Substitutions in a minibinder against a bacterial DUF4143 domain-containing protein

The target was a bacterial DUF4143 domain-containing protein.

Target sequence: MAGPGLEGLVAQHLRAWIAYGNNACRLHYWRTKSGQEVDFVVYGPDTFVALEVKNGTVLCNRDVAALRAFREEYPEAQVCLLYRGAEPLRISDVLCLPCEPFLRRLHPARPLWAACEP

Starting binder sequence: MSLFKFLLKNKKKLKKILPPENFRLLNLQFFHIISKSSDEIYEDDGEFDFGPSEEFFEEADKAVEEVLEKIRKNQ

Here is the predicted structure of the unmutated complex.
Amino acid sequence: MAGPGLEGLVAQHLRAWIAYGNNACRLHYWRTKSGQEVDFVVYGPDTFVALEVKNGTVLCNRDVAALRAFREEYPEAQVCLLYRGAEPLRISDVLCLPCEPFLRRLHPARPLWAACEP
Amino acid sequence: MSLFKFLLKNKKKLKKILPPENFRLLNLQFFHIISKSSDEIYEDDGEFDFGPSEEFFEEADKAVEEVLEKIRKNQ
């Protein structure tokens, strides 16, 4: 699946989580003038989670740079990168998770960050 | 210029002069205010693109004033 397709799949699941969870969260995109982007920020009364999606199985420090910038700006947020590899990883203290298992763990009655706990 | 817009325009300066915890609270309030009006959040130059609504800025000013009062009590 091409990168925009995987991002779209994640967006659909996040929107479903928000709608069926009735949790007063909103789905945002974050970017800077310098060109950093975070694909998704879910923000609400009990939720502050930033998610980046990488359509690949191999990760490097560059892949987590935007999430590190976001966490530096908003220390209250939890950040996670979703990718197509098979194993949970940490790169520069950023949690990186297999995307499909993450999506299967999403549940409208549970906190969003619970899906990030492998 | 609304209080919210003034403080946001000077965000980089405020980051330098405020204690880190006070800046963190103020910056989170900026994010909170902007999140109510936009799906896309820009983070550069301390400026955000807002609609022209006076009601938005009145509410934003009240929200900023609340956080400033909290900051004052922490000192």

Every structure and binding outcome here was predicted, and none was measured.

The first design, F31->L, was a poorer predicted binder than the start, which remained the incumbent. On the binder's second helix, F31 had nestled against target Y43, F48, F70 and Y74. Leucine no longer reached F70, suggesting that a large ring fills this aromatic patch better.

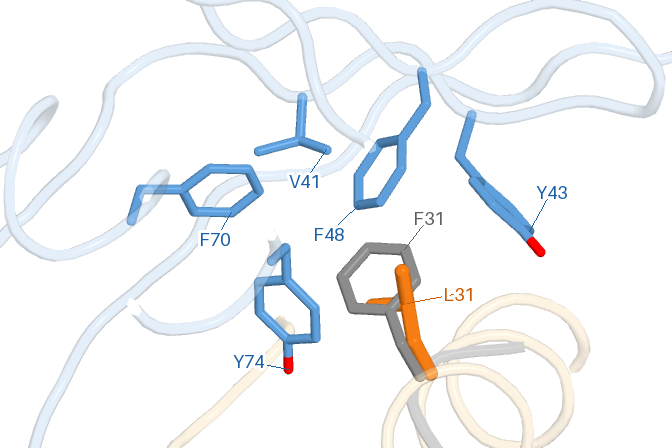
F31->L with target V41, Y43, F48, F70 and Y74, with the old side chain in gray, the new one in orange and target residues in blue. Only one of the repeated predictions is pictured each time, with dashes for its possible hydrogen bonds; only those that persist from model to model count as bonds in the text.

K11->H, on the first helix, gave a predicted loss. Lysine had formed a salt bridge with target E73, whereas histidine made no lasting contact. Being shorter and mostly uncharged, it was probably a poor partner for that carboxylate.

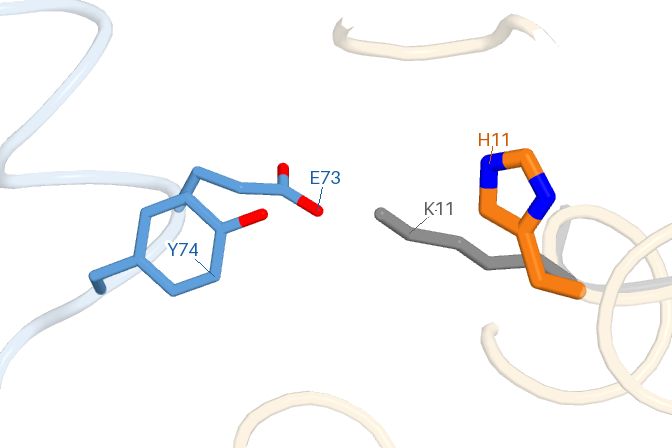
K11->H with target E73 and Y74.

G51->E brought a large predicted gain and became the incumbent. Neither residue at this loop position held any steady contact with the target, so the contacts do not explain the result. Replacing a flexible glycine may have steadied the binder's own fold.

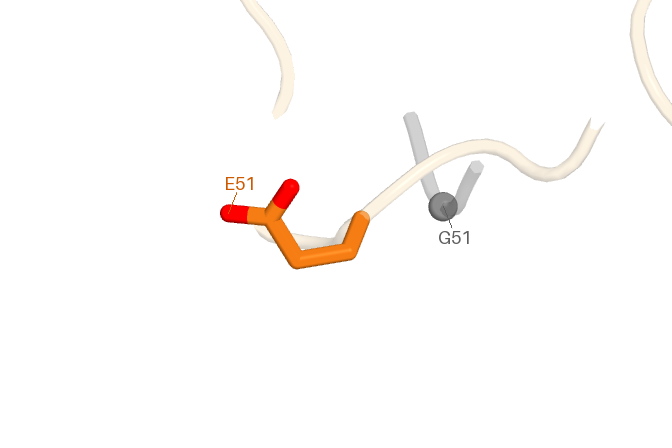
G51->E, with no target residue near enough to draw.

With N22->D, predicted binding was essentially unchanged, and the incumbent stayed. This position on the second helix did not engage the target as either amide or acid, which may be why the added charge mattered little.

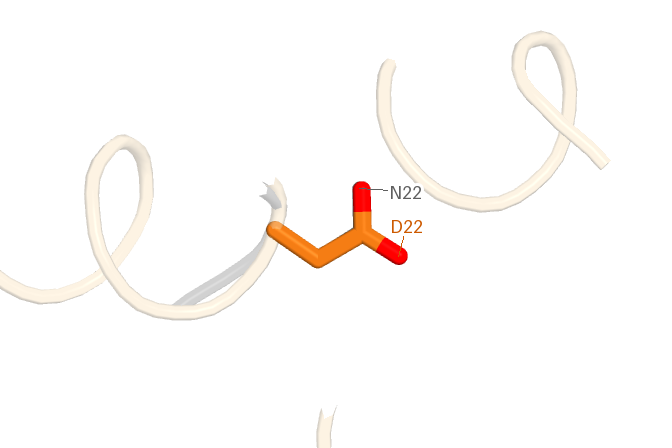
N22->D, with no target residue near enough to draw.

S35->K made a much poorer predicted binder. Late in the second helix, the serine had rested against target Y43 and made a backbone hydrogen bond to target R26. The lysine design could not be placed reliably on the target. A long, positive side chain may have been too bulky here, or unwelcome so close to an arginine.

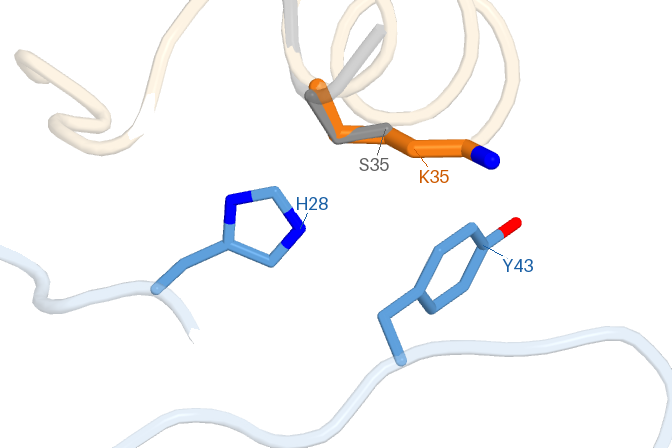
S35->K with target H28 and Y43.

F31->K produced a large predicted loss. The incumbent's phenylalanine lay against target Y43, F48 and Y74, and with lysine no dependable binding arrangement emerged. Together with the milder loss for leucine, this suggested that the patch prefers an aromatic ring and tolerates a charge far less than a smaller hydrophobic group.

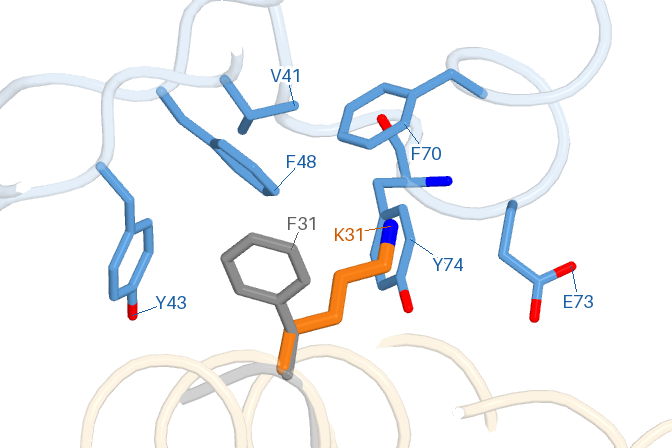
F31->K, laid onto the earlier design's pose, with target V41, Y43, F48, F70, E73 and Y74.

The design S38->P + E40->D + E43->D, in and around the binder's strand, was a poorer predicted binder. Proline, which has no backbone NH, lost the hydrogen bond from position 38 to target H28. Binder D40 kept its salt bridge with target R31 but not the hydrogen bond to target Y29, while binder D43 gave up hydrogen bonds to target W30 and K33. The unchanged binder D39 also let go of target R26 and Y29. The whole segment seemed to loosen, though no single substitution could be blamed.

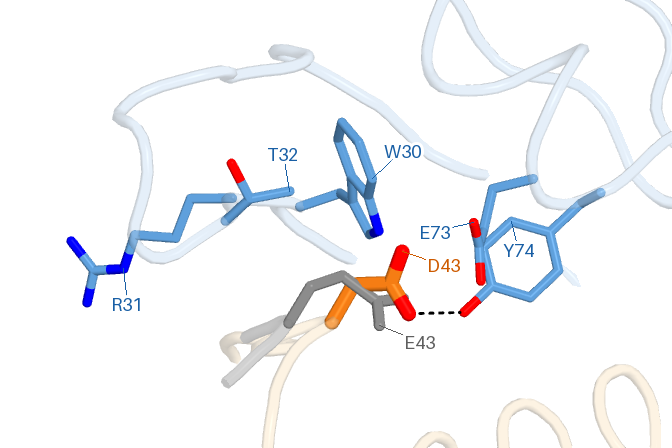
E43->D with target W30, R31, T32, E73 and Y74.

K36->W, at the end of the second helix, led to a large predicted loss. The lysine had made a backbone hydrogen bond to target R26, and the tryptophan design's position on the target was uncertain. A backbone bond does not itself require lysine, so the bulky ring may have disturbed the local fit.

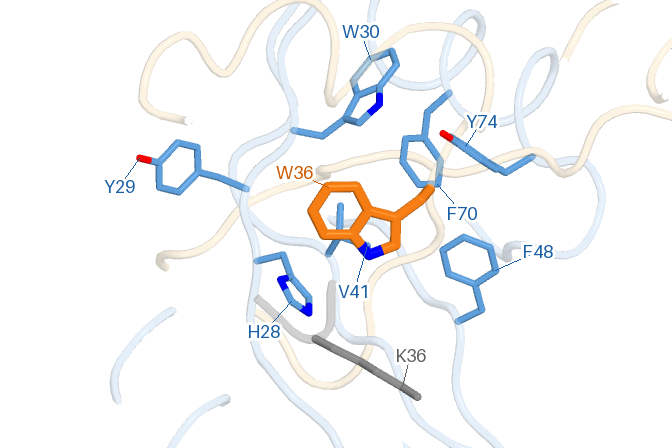
K36->W, laid onto the earlier design's pose, with target H28, Y29, W30, V41, F48, F70 and Y74.

N22->D + E40->V + Y42->H yielded a predicted gain, and all three joined G51->E in the incumbent. On the binder's strand, V40 leaned on target Y29 without the glutamate's hydrogen bond to it or salt bridge to target R31. Binder H42 touched R31, where tyrosine had also reached target T32 and K33. Nearby, binder E43 lost its backbone bond to K33, while binder D44 gained a hydrogen bond to that residue's backbone. Valine's preference for strands may have helped, but the credit cannot be assigned, even though N22->D alone had been neutral.

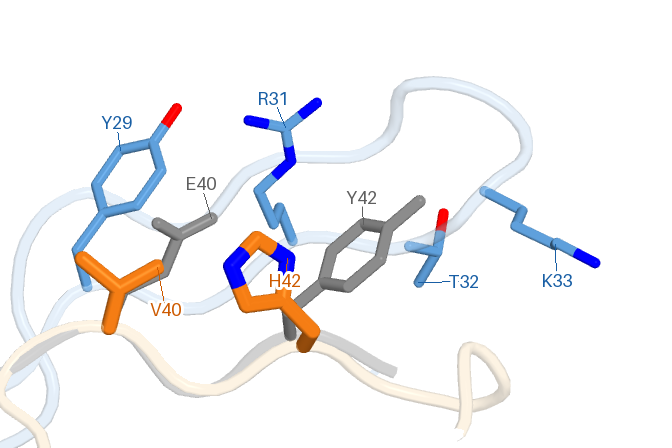
E40->V + Y42->H with target Y29, R31, T32 and K33.

S38->A made a better predicted binder and was carried forward. In the loop before the strand, alanine kept the same backbone hydrogen bond to target H28, so the contacts leave the gain unexplained. The serine hydroxyl was apparently dispensable.

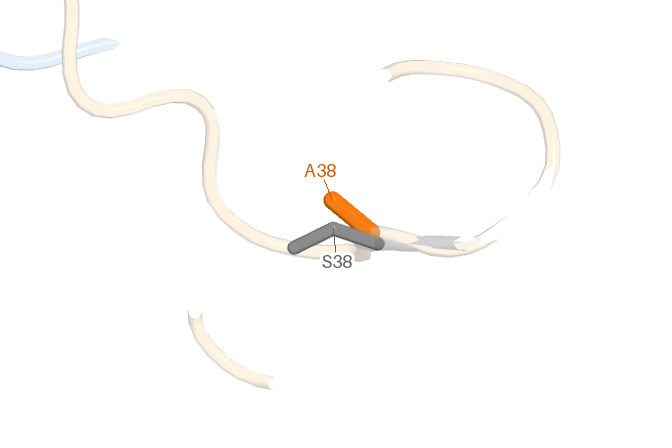
S38->A, with no target residue near enough to draw.

For V40->P, the result was a large predicted loss. Proline still touched target Y29 but no longer target R31, and neighboring binder D39 lost its backbone pairing with Y29. Proline's ring restricts the backbone and probably bent the strand away from the shape needed to pair with the target.

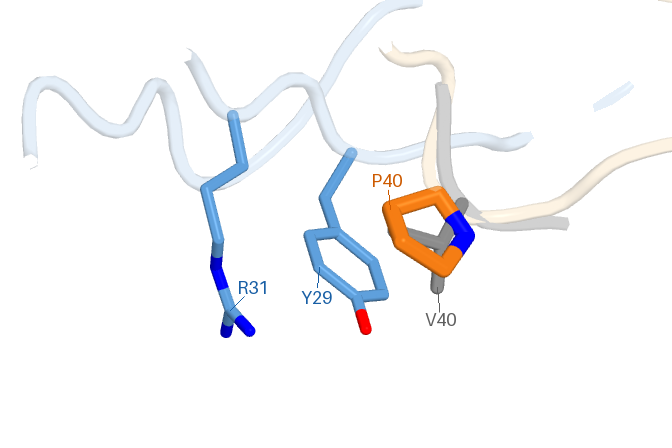
V40->P with target Y29 and R31.

R24->Q + H32->F + E43->Y was a much poorer predicted binder. On the second helix, Q24 only grazed target P75 and E76, forfeiting the arginine's salt bridge to E76, and F32 touched target Y43 without histidine's hydrogen bond. The binder's new tyrosine lay along target R31, T32 and K33, abandoning the glutamate's hydrogen bonds to target W30 and Y74 and its backbone pairing with R31. Any of these lost polar links could have contributed.

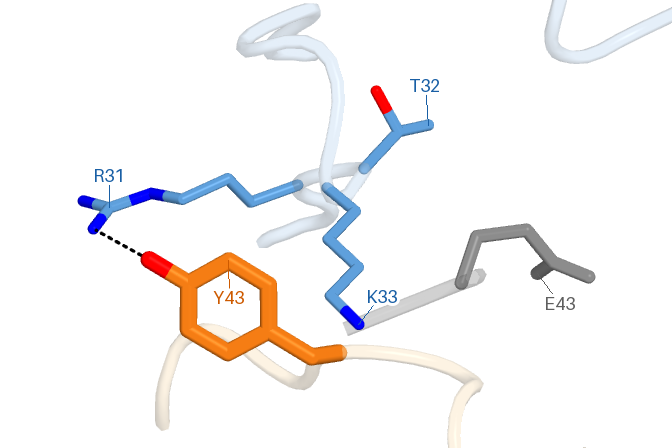
E43->Y, with the old binder laid onto the new pose, beside target R31, T32 and K33.

Combining R24->K + K36->D + H42->Q gave a large predicted loss. Binder K24 still lay against target P75 and E76, but the salt bridge was gone despite the conserved charge. Binder D36 brushed target R26 as lysine had, Q42 kept the contact with target R31, and binder D45 slipped off target K33. Arginine's reach and forked tip may matter at position 24, although this design did not isolate it.

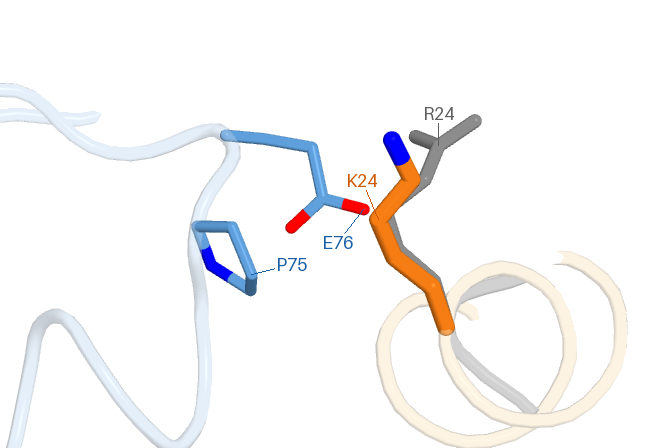
R24->K with target P75 and E76.

K11->L resulted in a much poorer predicted binder. Leucine cannot replace the salt bridge to target E73, and the complex could no longer be modelled with confidence. Like the histidine design, this pointed to a need for a long, positive side chain here.

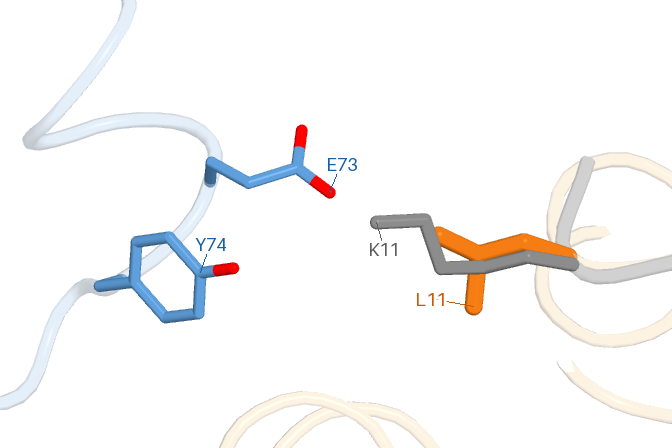
K11->L, laid onto the earlier design's pose, with target E73 and Y74.

N27->H + L28->I + F31->A, all on the second helix, caused a large predicted loss. Binder N27 had hydrogen-bonded to both the backbone and side chain of target E73, L28 had sat against target F48 and E76, and F31 had covered the aromatic patch. The new design found no trustworthy placement. Removing the ring was a likely contributor, given the earlier substitutions at 31, but the effects of the other two remained unknown.

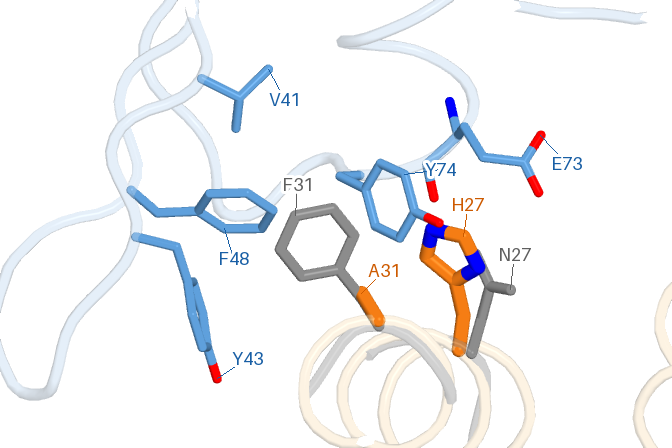
N27->H + F31->A, laid onto the earlier design's pose, with target V41, Y43, F48, E73 and Y74.

I41->V, in the binder's strand, came with a large predicted loss. Valine preserved the backbone pairing with target Y29 and R31 and the contact with target W30, but fell short of target H28. Binder D45 also lost touch with target K33. Isoleucine's extra carbon apparently completed a fit that backbone pairing alone could not supply.

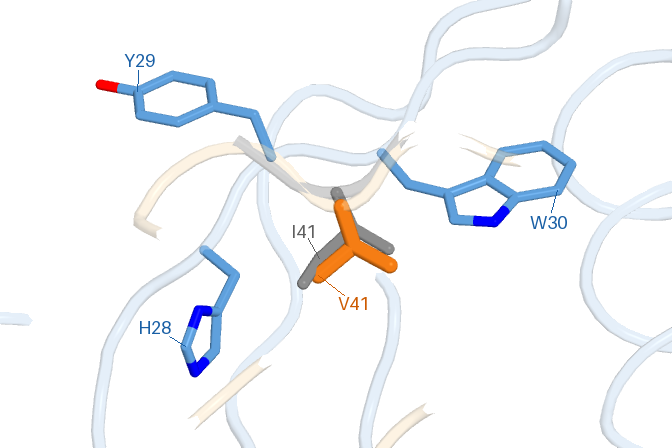
I41->V with target H28, Y29 and W30.

K11->Y + L28->M + D39->S made a much poorer predicted binder. Binder Y11 touched and hydrogen-bonded to target E73, while binder K15 took over the salt bridge. M28 kept leucine's contacts and also reached target Y43, and S39 retained backbone pairing with target Y29 but lost the salt bridge to target R26. Hydrogen bonds from binder N27 to target E73 and from binder E43 to target W30 disappeared too. The new contacts seemingly failed to offset these losses, with each substitution's share unresolved.

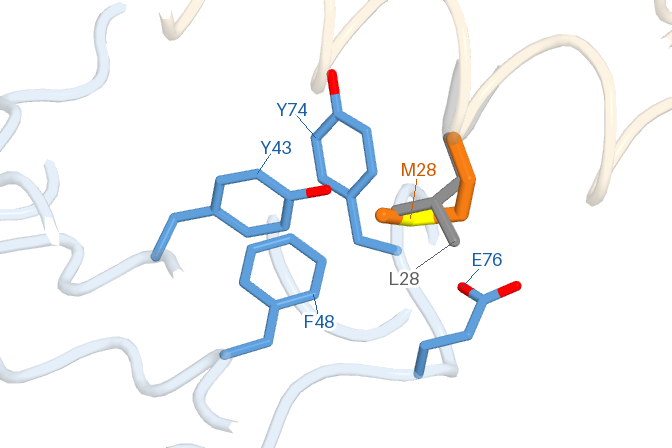
L28->M with target Y43, F48, Y74 and E76.

The best design overall carried N22->D + S38->A + E40->V + Y42->H + G51->E. It was a much better predicted binder than the start, with a confidently modelled interface.

Final binder sequence: MSLFKFLLKNKKKLKKILPPEDFRLLNLQFFHIISKSADVIHEDDGEFDFEPSEEFFEEADKAVEEVLEKIRKNQ

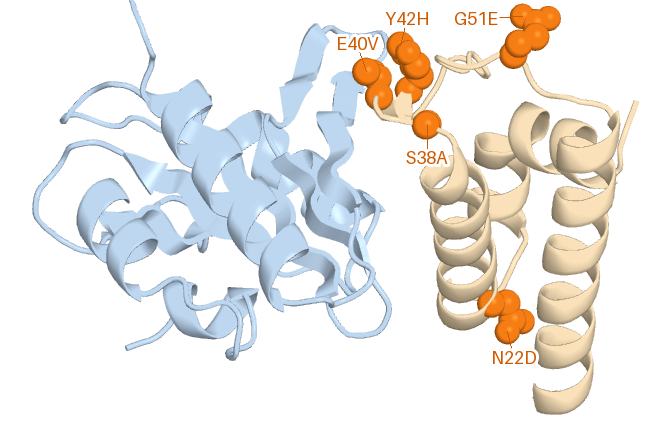
The whole final complex, with the target in pale blue, the binder in pale orange and side chains that differ from the start as orange spheres.

On the binder's helices, the predictions favored hydrophobic packing surrounded by matched polar groups. F31 supplied an aromatic ring for target Y43, F48 and Y74, with L28 alongside, and K11 supplied a positive charge for target E73. Binder R24 paired with target E76, while N27 and H32 hydrogen-bonded to target E73 and Y43, respectively, though these three and L28 were changed only in combinations.

Along the binder's strand and its flanking loops, the predictions favored intact backbone pairing with target Y29 and R31, isoleucine at 41 against target H28 and W30, and alanine at 38. Combined substitutions also supported valine at 40, aspartate at 39 for target R26, and glutamate at 43 for target W30 and Y74. Away from the interface, glutamate was preferred to glycine at 51. The predictions argued against proline in the strand, smaller side chains at 31 or 41, lysine at 31 or 35, tryptophan at 36, and removing the charge at 11.